Mutations in a minibinder against a universal stress protein

The target was a universal stress protein from Actinomycetota, possibly a single domain of it.

Target sequence: MDMARIVVGIDGSDRARRALRWALGEARLRHADLDVVHAVSEPRTFADPVIFPPIPIADLKTEGLKVVDQALAGLDGGHVGIERIAAVGGAARILCDAAIGADLLVVGSRGLGGFRGLLVGSVTQQVVAHAPCPVVVVVPEDRPVDTRD

Starting binder sequence: MKIEELVFEGEEGLEVDLKNGIAKYSGRKFYLVALIFMKDEARLQFYNEEEDIYLMLKMPREEFEELIKEAEER

All structures and binding changes described here came from computational prediction, and none was measured.

The first variant, L18M, was predicted to bind about as well as the starting design, which remained the template. The binder's Leu18 lay in a loop against target Phe115. Methionine kept that contact and added a backbone hydrogen bond to Phe115, while binder Lys19 lost its own, so one bond was apparently traded for another.

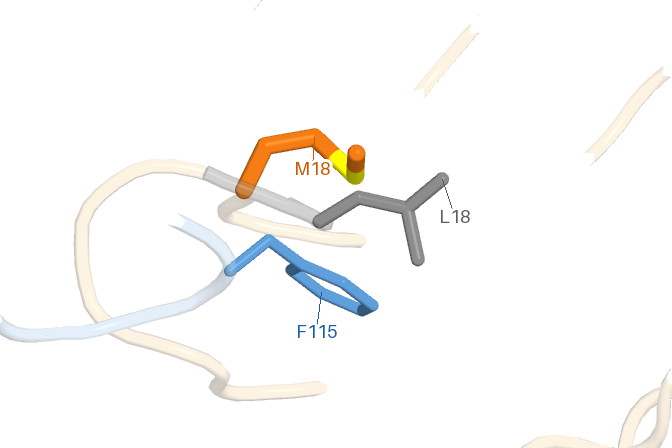
L18M beside target Phe115, with the old side chain gray, the new one orange and the target's residues blue. In every panel, a dashed line is a polar contact in that particular model; the description keeps to bonds found in a majority of the models.

Carrying G21L/F37L, the binder formed a stronger predicted interaction and became the new template. In strand 3, Gly21 had only grazed target Gly114, whereas leucine reached Phe115 and Leu118. In strand 4, Leu37 kept its predecessor's contact with target Val128 and backbone hydrogen bond to Val135, but gave up Leu119 and Val137. The pose shifted, bringing binder Leu35 and Phe64 against target Leu119 and binder Glu72 against Arg116, at the cost of hydrogen bonds from binder Lys19 and Arg61. Covering more hydrophobic surface plausibly helped, though neither mutation was tested alone.

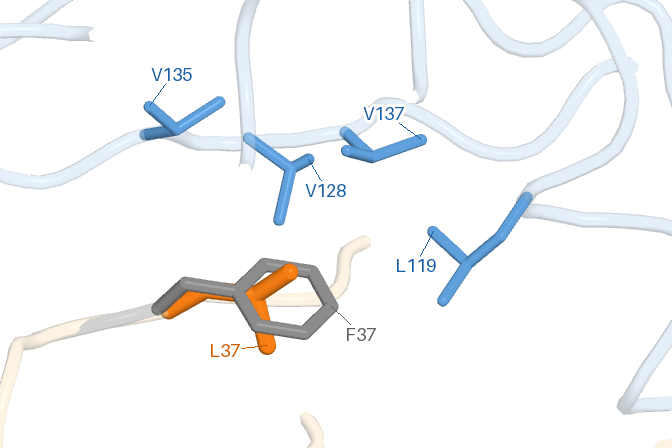
F37L with target Leu119, Val128, Val135 and Val137.

The binder with L37E/I68M was expected to bind far less avidly than the template. Glu37 still met target Val128 and Val135, and Met68 in helix 1 retained isoleucine's contacts with target Phe115, Arg116 and Leu119. The pose moved, and binder Tyr31 left target Arg143. With so many contacts preserved, the likelier problem was the cost of placing a carboxylate against valine.

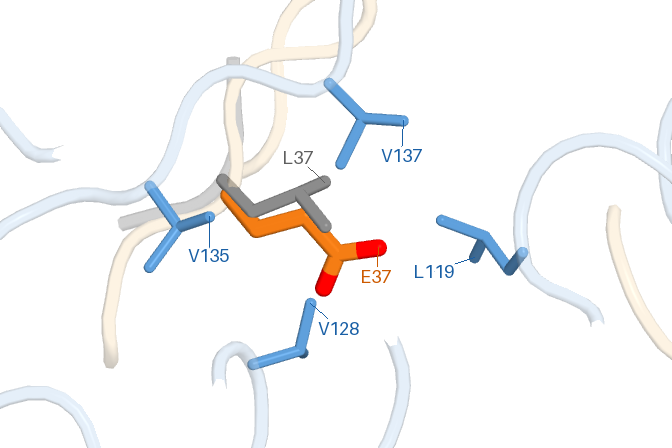
L37E with target Leu119, Val128, Val135 and Val137.

L37E alone was classed as strongly affinity-reducing in the prediction. Where leucine had rested against target Val128, glutamate left the binder without a reliable placement. This mutation was therefore sufficient for a large loss, consistent with a site that offers a charge little compensation for shedding water.

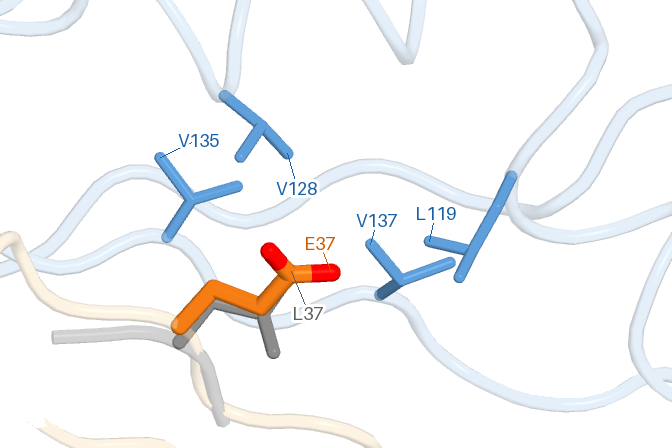
The single mutation L37E near target Leu119, Val128, Val135 and Val137.

After L35F/F64M, the modelled interface was much less stable. In strand 4, Phe35 kept leucine's contacts with target Leu118, Leu119 and Val137 and added Phe115. In helix 1, Met64 held target Phe115 but lost Leu119, and binder Tyr31 lost target Arg143. Crowding at 35 or poorer coverage at 64 could each have contributed.

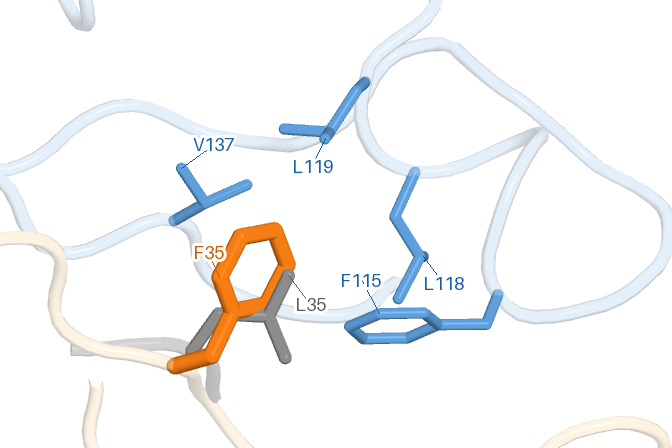
L35F among target Phe115, Leu118, Leu119 and Val137.

For L32V/L37R, the predicted result was a large loss relative to the template, and no trustworthy pose emerged. The binder's Leu32, in strand 4, had touched target Phe115 and Val139, and valine has less reach. Arginine, like glutamate, put a charge where Leu37 had met target Val128. That suggested a dislike of either charge there, although L32V may have shared the blame.

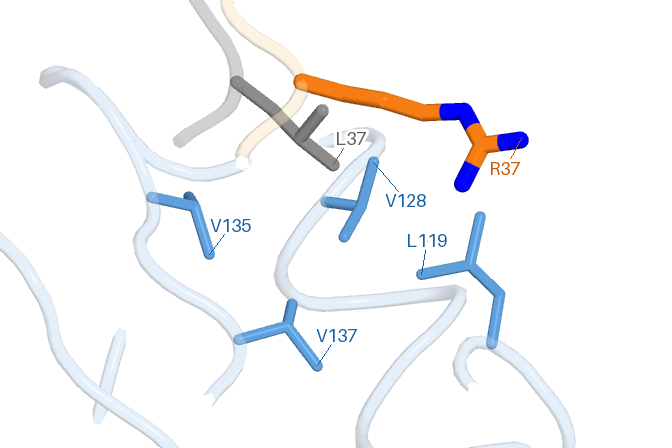
L37R, laid onto the earlier design's pose, with target Leu119, Val128, Val135 and Val137.

With A34M, the binder formed a far weaker predicted interaction and could not be placed with confidence. Its Ala34, in strand 4, had sat against target Trp22. The long methionine probably could not fit beside that ring while the neighboring binder residues stayed paired with the target's strand.

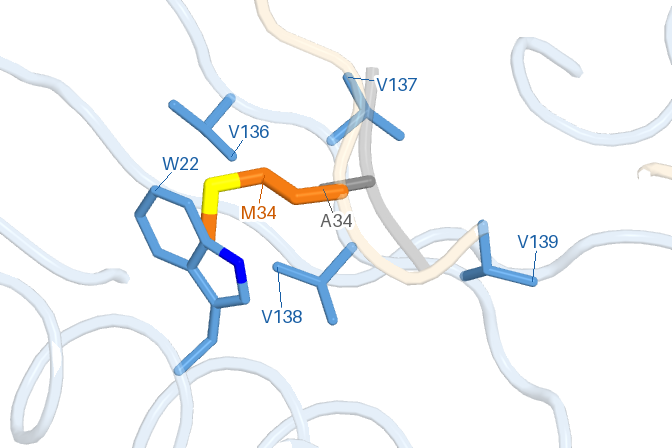
A34M, laid onto the earlier design's pose, with target Trp22 and Val136 through Val139.

The E49V/Y54S variant was expected to bind about as avidly as the template, and was not carried forward. The binder's loop residue Glu49 had only brushed target Pro144, and valine made no persistent contact. Position 54 in strand 6 had none as either tyrosine or serine, so both sites seemed peripheral.

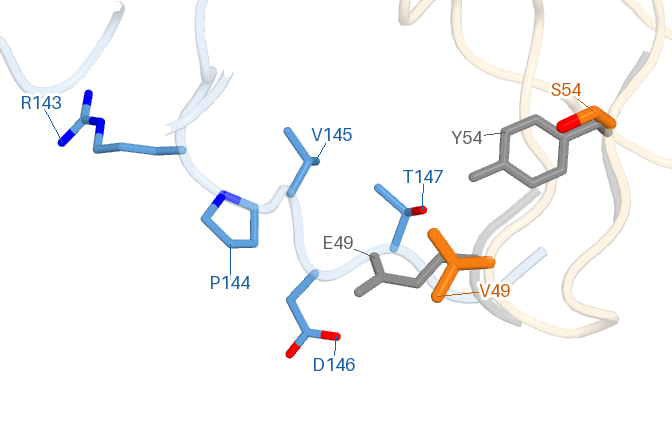
E49V/Y54S with target Arg143 through Thr147.

L18M/L35Y was predicted to be affinity-reducing. Tyr35 kept leucine's contacts, reached target Val139 and hydrogen-bonded to the backbone of target Leu118. Met18, however, left target Phe115 and only skimmed Leu118. Binder Ala34 gained target Val138, but binder Leu44 lost Phe115 and binder Phe64 lost Leu119. Since L18M had been neutral on the earlier template, the tyrosine was the likelier cause, perhaps by wedging neighboring contacts apart.

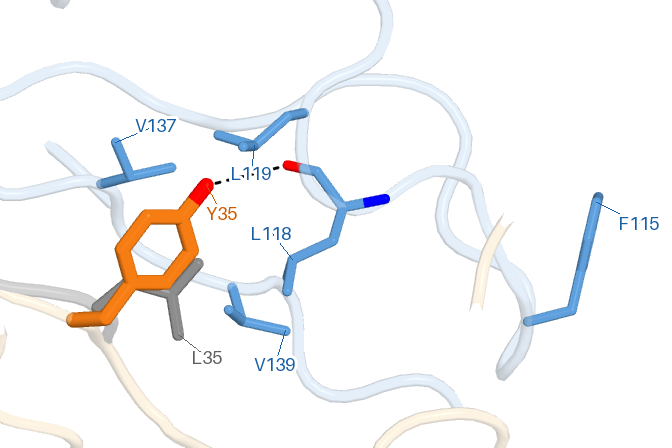
L35Y with target Phe115, Leu118, Leu119, Val137 and Val139.

The interface after L18N/F64M was computed to be far less stable. The polar Asn18 exchanged target Phe115 for Arg116, and Met64 had no lasting contact where phenylalanine had met Phe115 and Leu119. In the shifted pose, binder Leu21 and Leu44 also lost Phe115, and binder Leu35 lost Leu119. New contacts from binder Arg61 to the target's Val128 backbone and binder Glu72 to Gln125 apparently could not make up for dismantling this hydrophobic cluster.

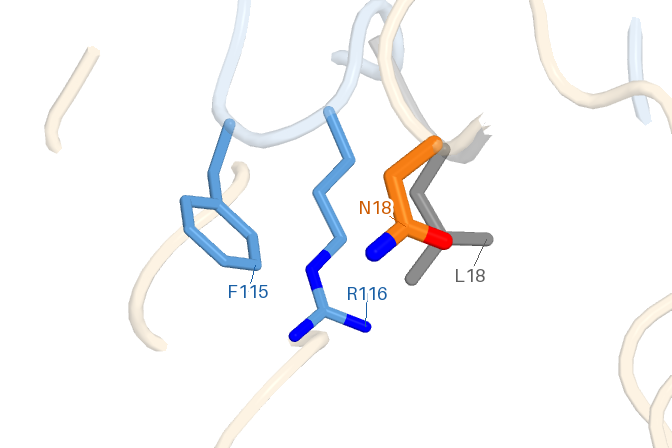
L18N with target Phe115 and Arg116.

V33N/A34I gave a loss in predicted binding. Asn33 preserved strand 4's backbone hydrogen bond to target Val139 but dropped valine's contact with Val145. Ile34 added target Val136 and Val138 to Trp22. Binder Leu21 gained target Gly114 and binder Leu32 gained Leu118, yet binder Leu35 lost Leu118 and Leu119, and binder Leu44 lost Phe115. Extra bulk at 34 may have displaced the strand, though the asparagine's effect could not be separated.

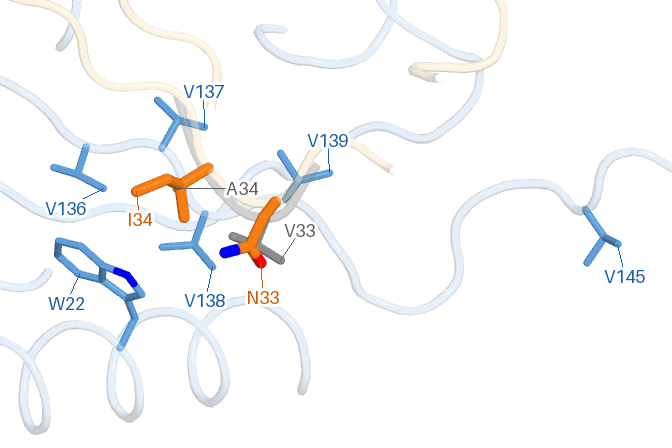
V33N/A34I with target Trp22, Val136 through Val139, and Val145.

Carrying L35V, the binder roughly matched the template's predicted interaction, and Leu35 was retained. Valine kept target Leu118 and the backbone hydrogen bond to Val137, but no longer nestled against Leu119 or Val137. Binder Leu21 swapped target Leu118 for Gly114, and binder Ile68 lost Leu119. A smaller aliphatic side chain thus seemed adequate despite its shorter reach.

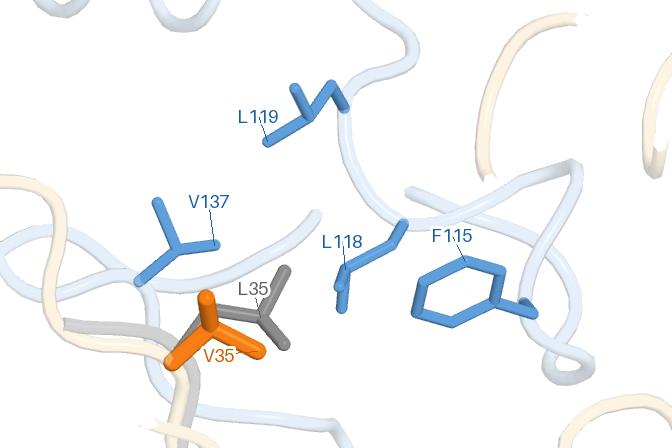
L35V with target Phe115, Leu118, Leu119 and Val137.

The binder with L21F was expected to bind about as avidly as the template, which stayed unchanged. The ring kept leucine's contacts with target Phe115 and Leu118 and extended to Gly114, Val139 and Arg143. There was evidently room for it, but leucine may already have covered the surface that mattered.

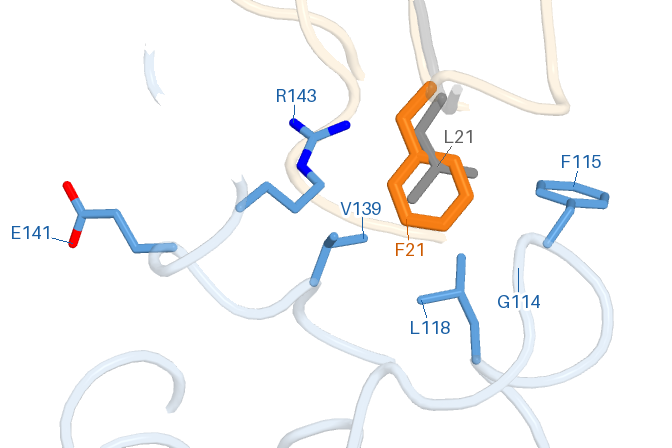
L21F with target Gly114, Phe115, Leu118, Val139, Glu141 and Arg143.

L18R/D52Y was classed as strongly affinity-reducing by prediction. Arg18 made no sustained contact in place of leucine's with target Phe115, and the binder adopted a different pose. In strand 6, where Asp52 had been unengaged, Tyr52 lay against target Glu141 and hydrogen-bonded to the backbones of Val139 and Glu141. Its bond to Val139 suggested that another binder strand was pairing with the target, though which mutation drove this was unclear.

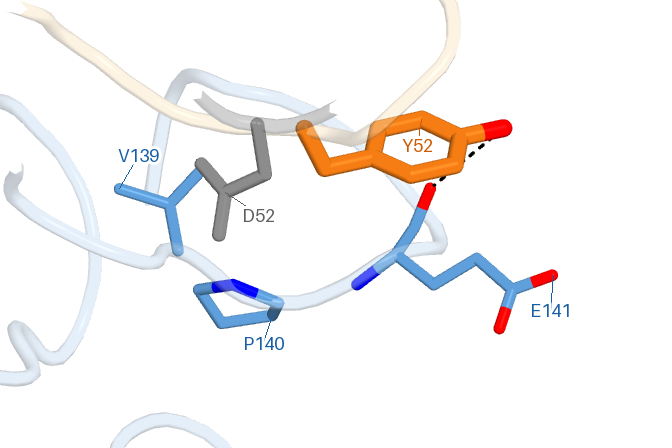
D52Y, with the old binder laid onto the new pose, beside target Val139, Pro140 and Glu141.

After L35W, the predicted interface was much less stable. Tryptophan kept leucine's contacts and added target Val128, while binder Leu21 gained Gly114 and binder Ala34 gained Val138. However, binder Leu44, Phe64 and Glu72 lost target Phe115, Leu119 and Arg116, respectively. The first two losses echoed the tyrosine variant, and this single mutation strengthened the inference that a large ring at 35 pushes its neighbors off the target.

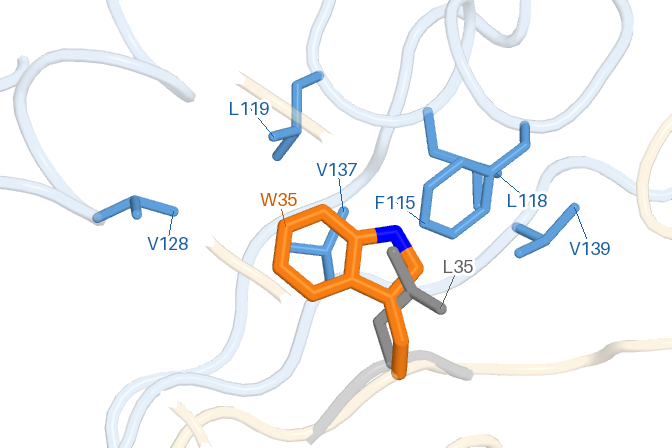
L35W with target Phe115, Leu118, Leu119, Val128, Val137 and Val139.

For M1P, the predicted result was a gain over the template, and the mutation was kept. Neither methionine nor proline at the binder's N-terminus made steady contact with the target, and the only change noted was binder Tyr31 losing target Arg143. The contacts did not explain the improvement.

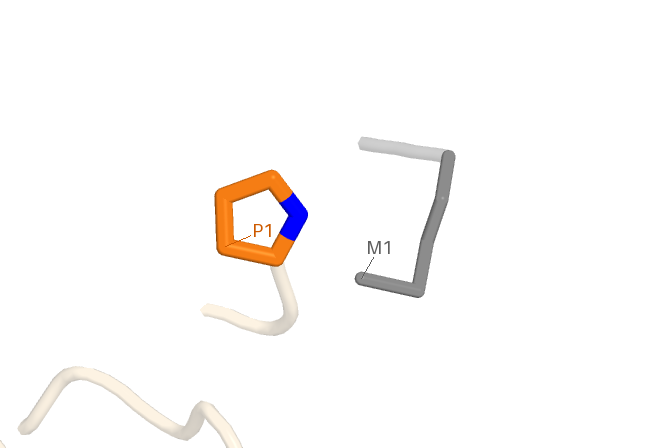
M1P, with the old binder laid onto the new pose and no target residue near enough to draw.

The best design overall carried M1P/G21L/F37L. It was predicted to bind far better than the starting design, with a confidently modelled interface.

Final binder sequence: PKIEELVFEGEEGLEVDLKNLIAKYSGRKFYLVALILMKDEARLQFYNEEEDIYLMLKMPREEFEELIKEAEER

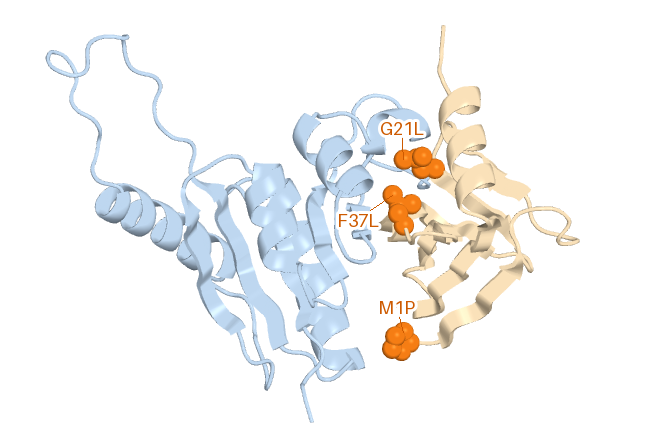
The final complex, with the target pale blue, the binder pale orange and side chains differing from the start as orange spheres.

For this target, the predictions favored a paired strand supported by a hydrophobic cluster. Binder Val33, Leu35 and Leu37 made backbone hydrogen bonds to target Val139, Val137 and Val135. Binder Leu18, Leu21, Leu32, Leu44, Phe64, Ile68 and Ala71 surrounded target Phe115, with Leu21 and Leu35 covering Leu118 and Leu35, Phe64 and Ile68 covering Leu119. Polar support came from binder Gln45, hydrogen-bonded to target Trp22, and binder Glu72, in a salt bridge with target Arg116.

The favored side chains were leucine or phenylalanine at binder position 21, a small alanine at 34, leucine or valine at 35, and a nonpolar residue such as leucine at 37. Proline at 1 helped for no evident reason. The predictions argued against charge at 37, bulk at 34 and aromatic rings at 35. Polar residues at 18 and methionine at 64 also looked unfavorable, though they were seen only alongside other mutations. Above all, the predictions favored keeping the cluster around target Phe115 and Leu119 intact over adding contacts at any one position.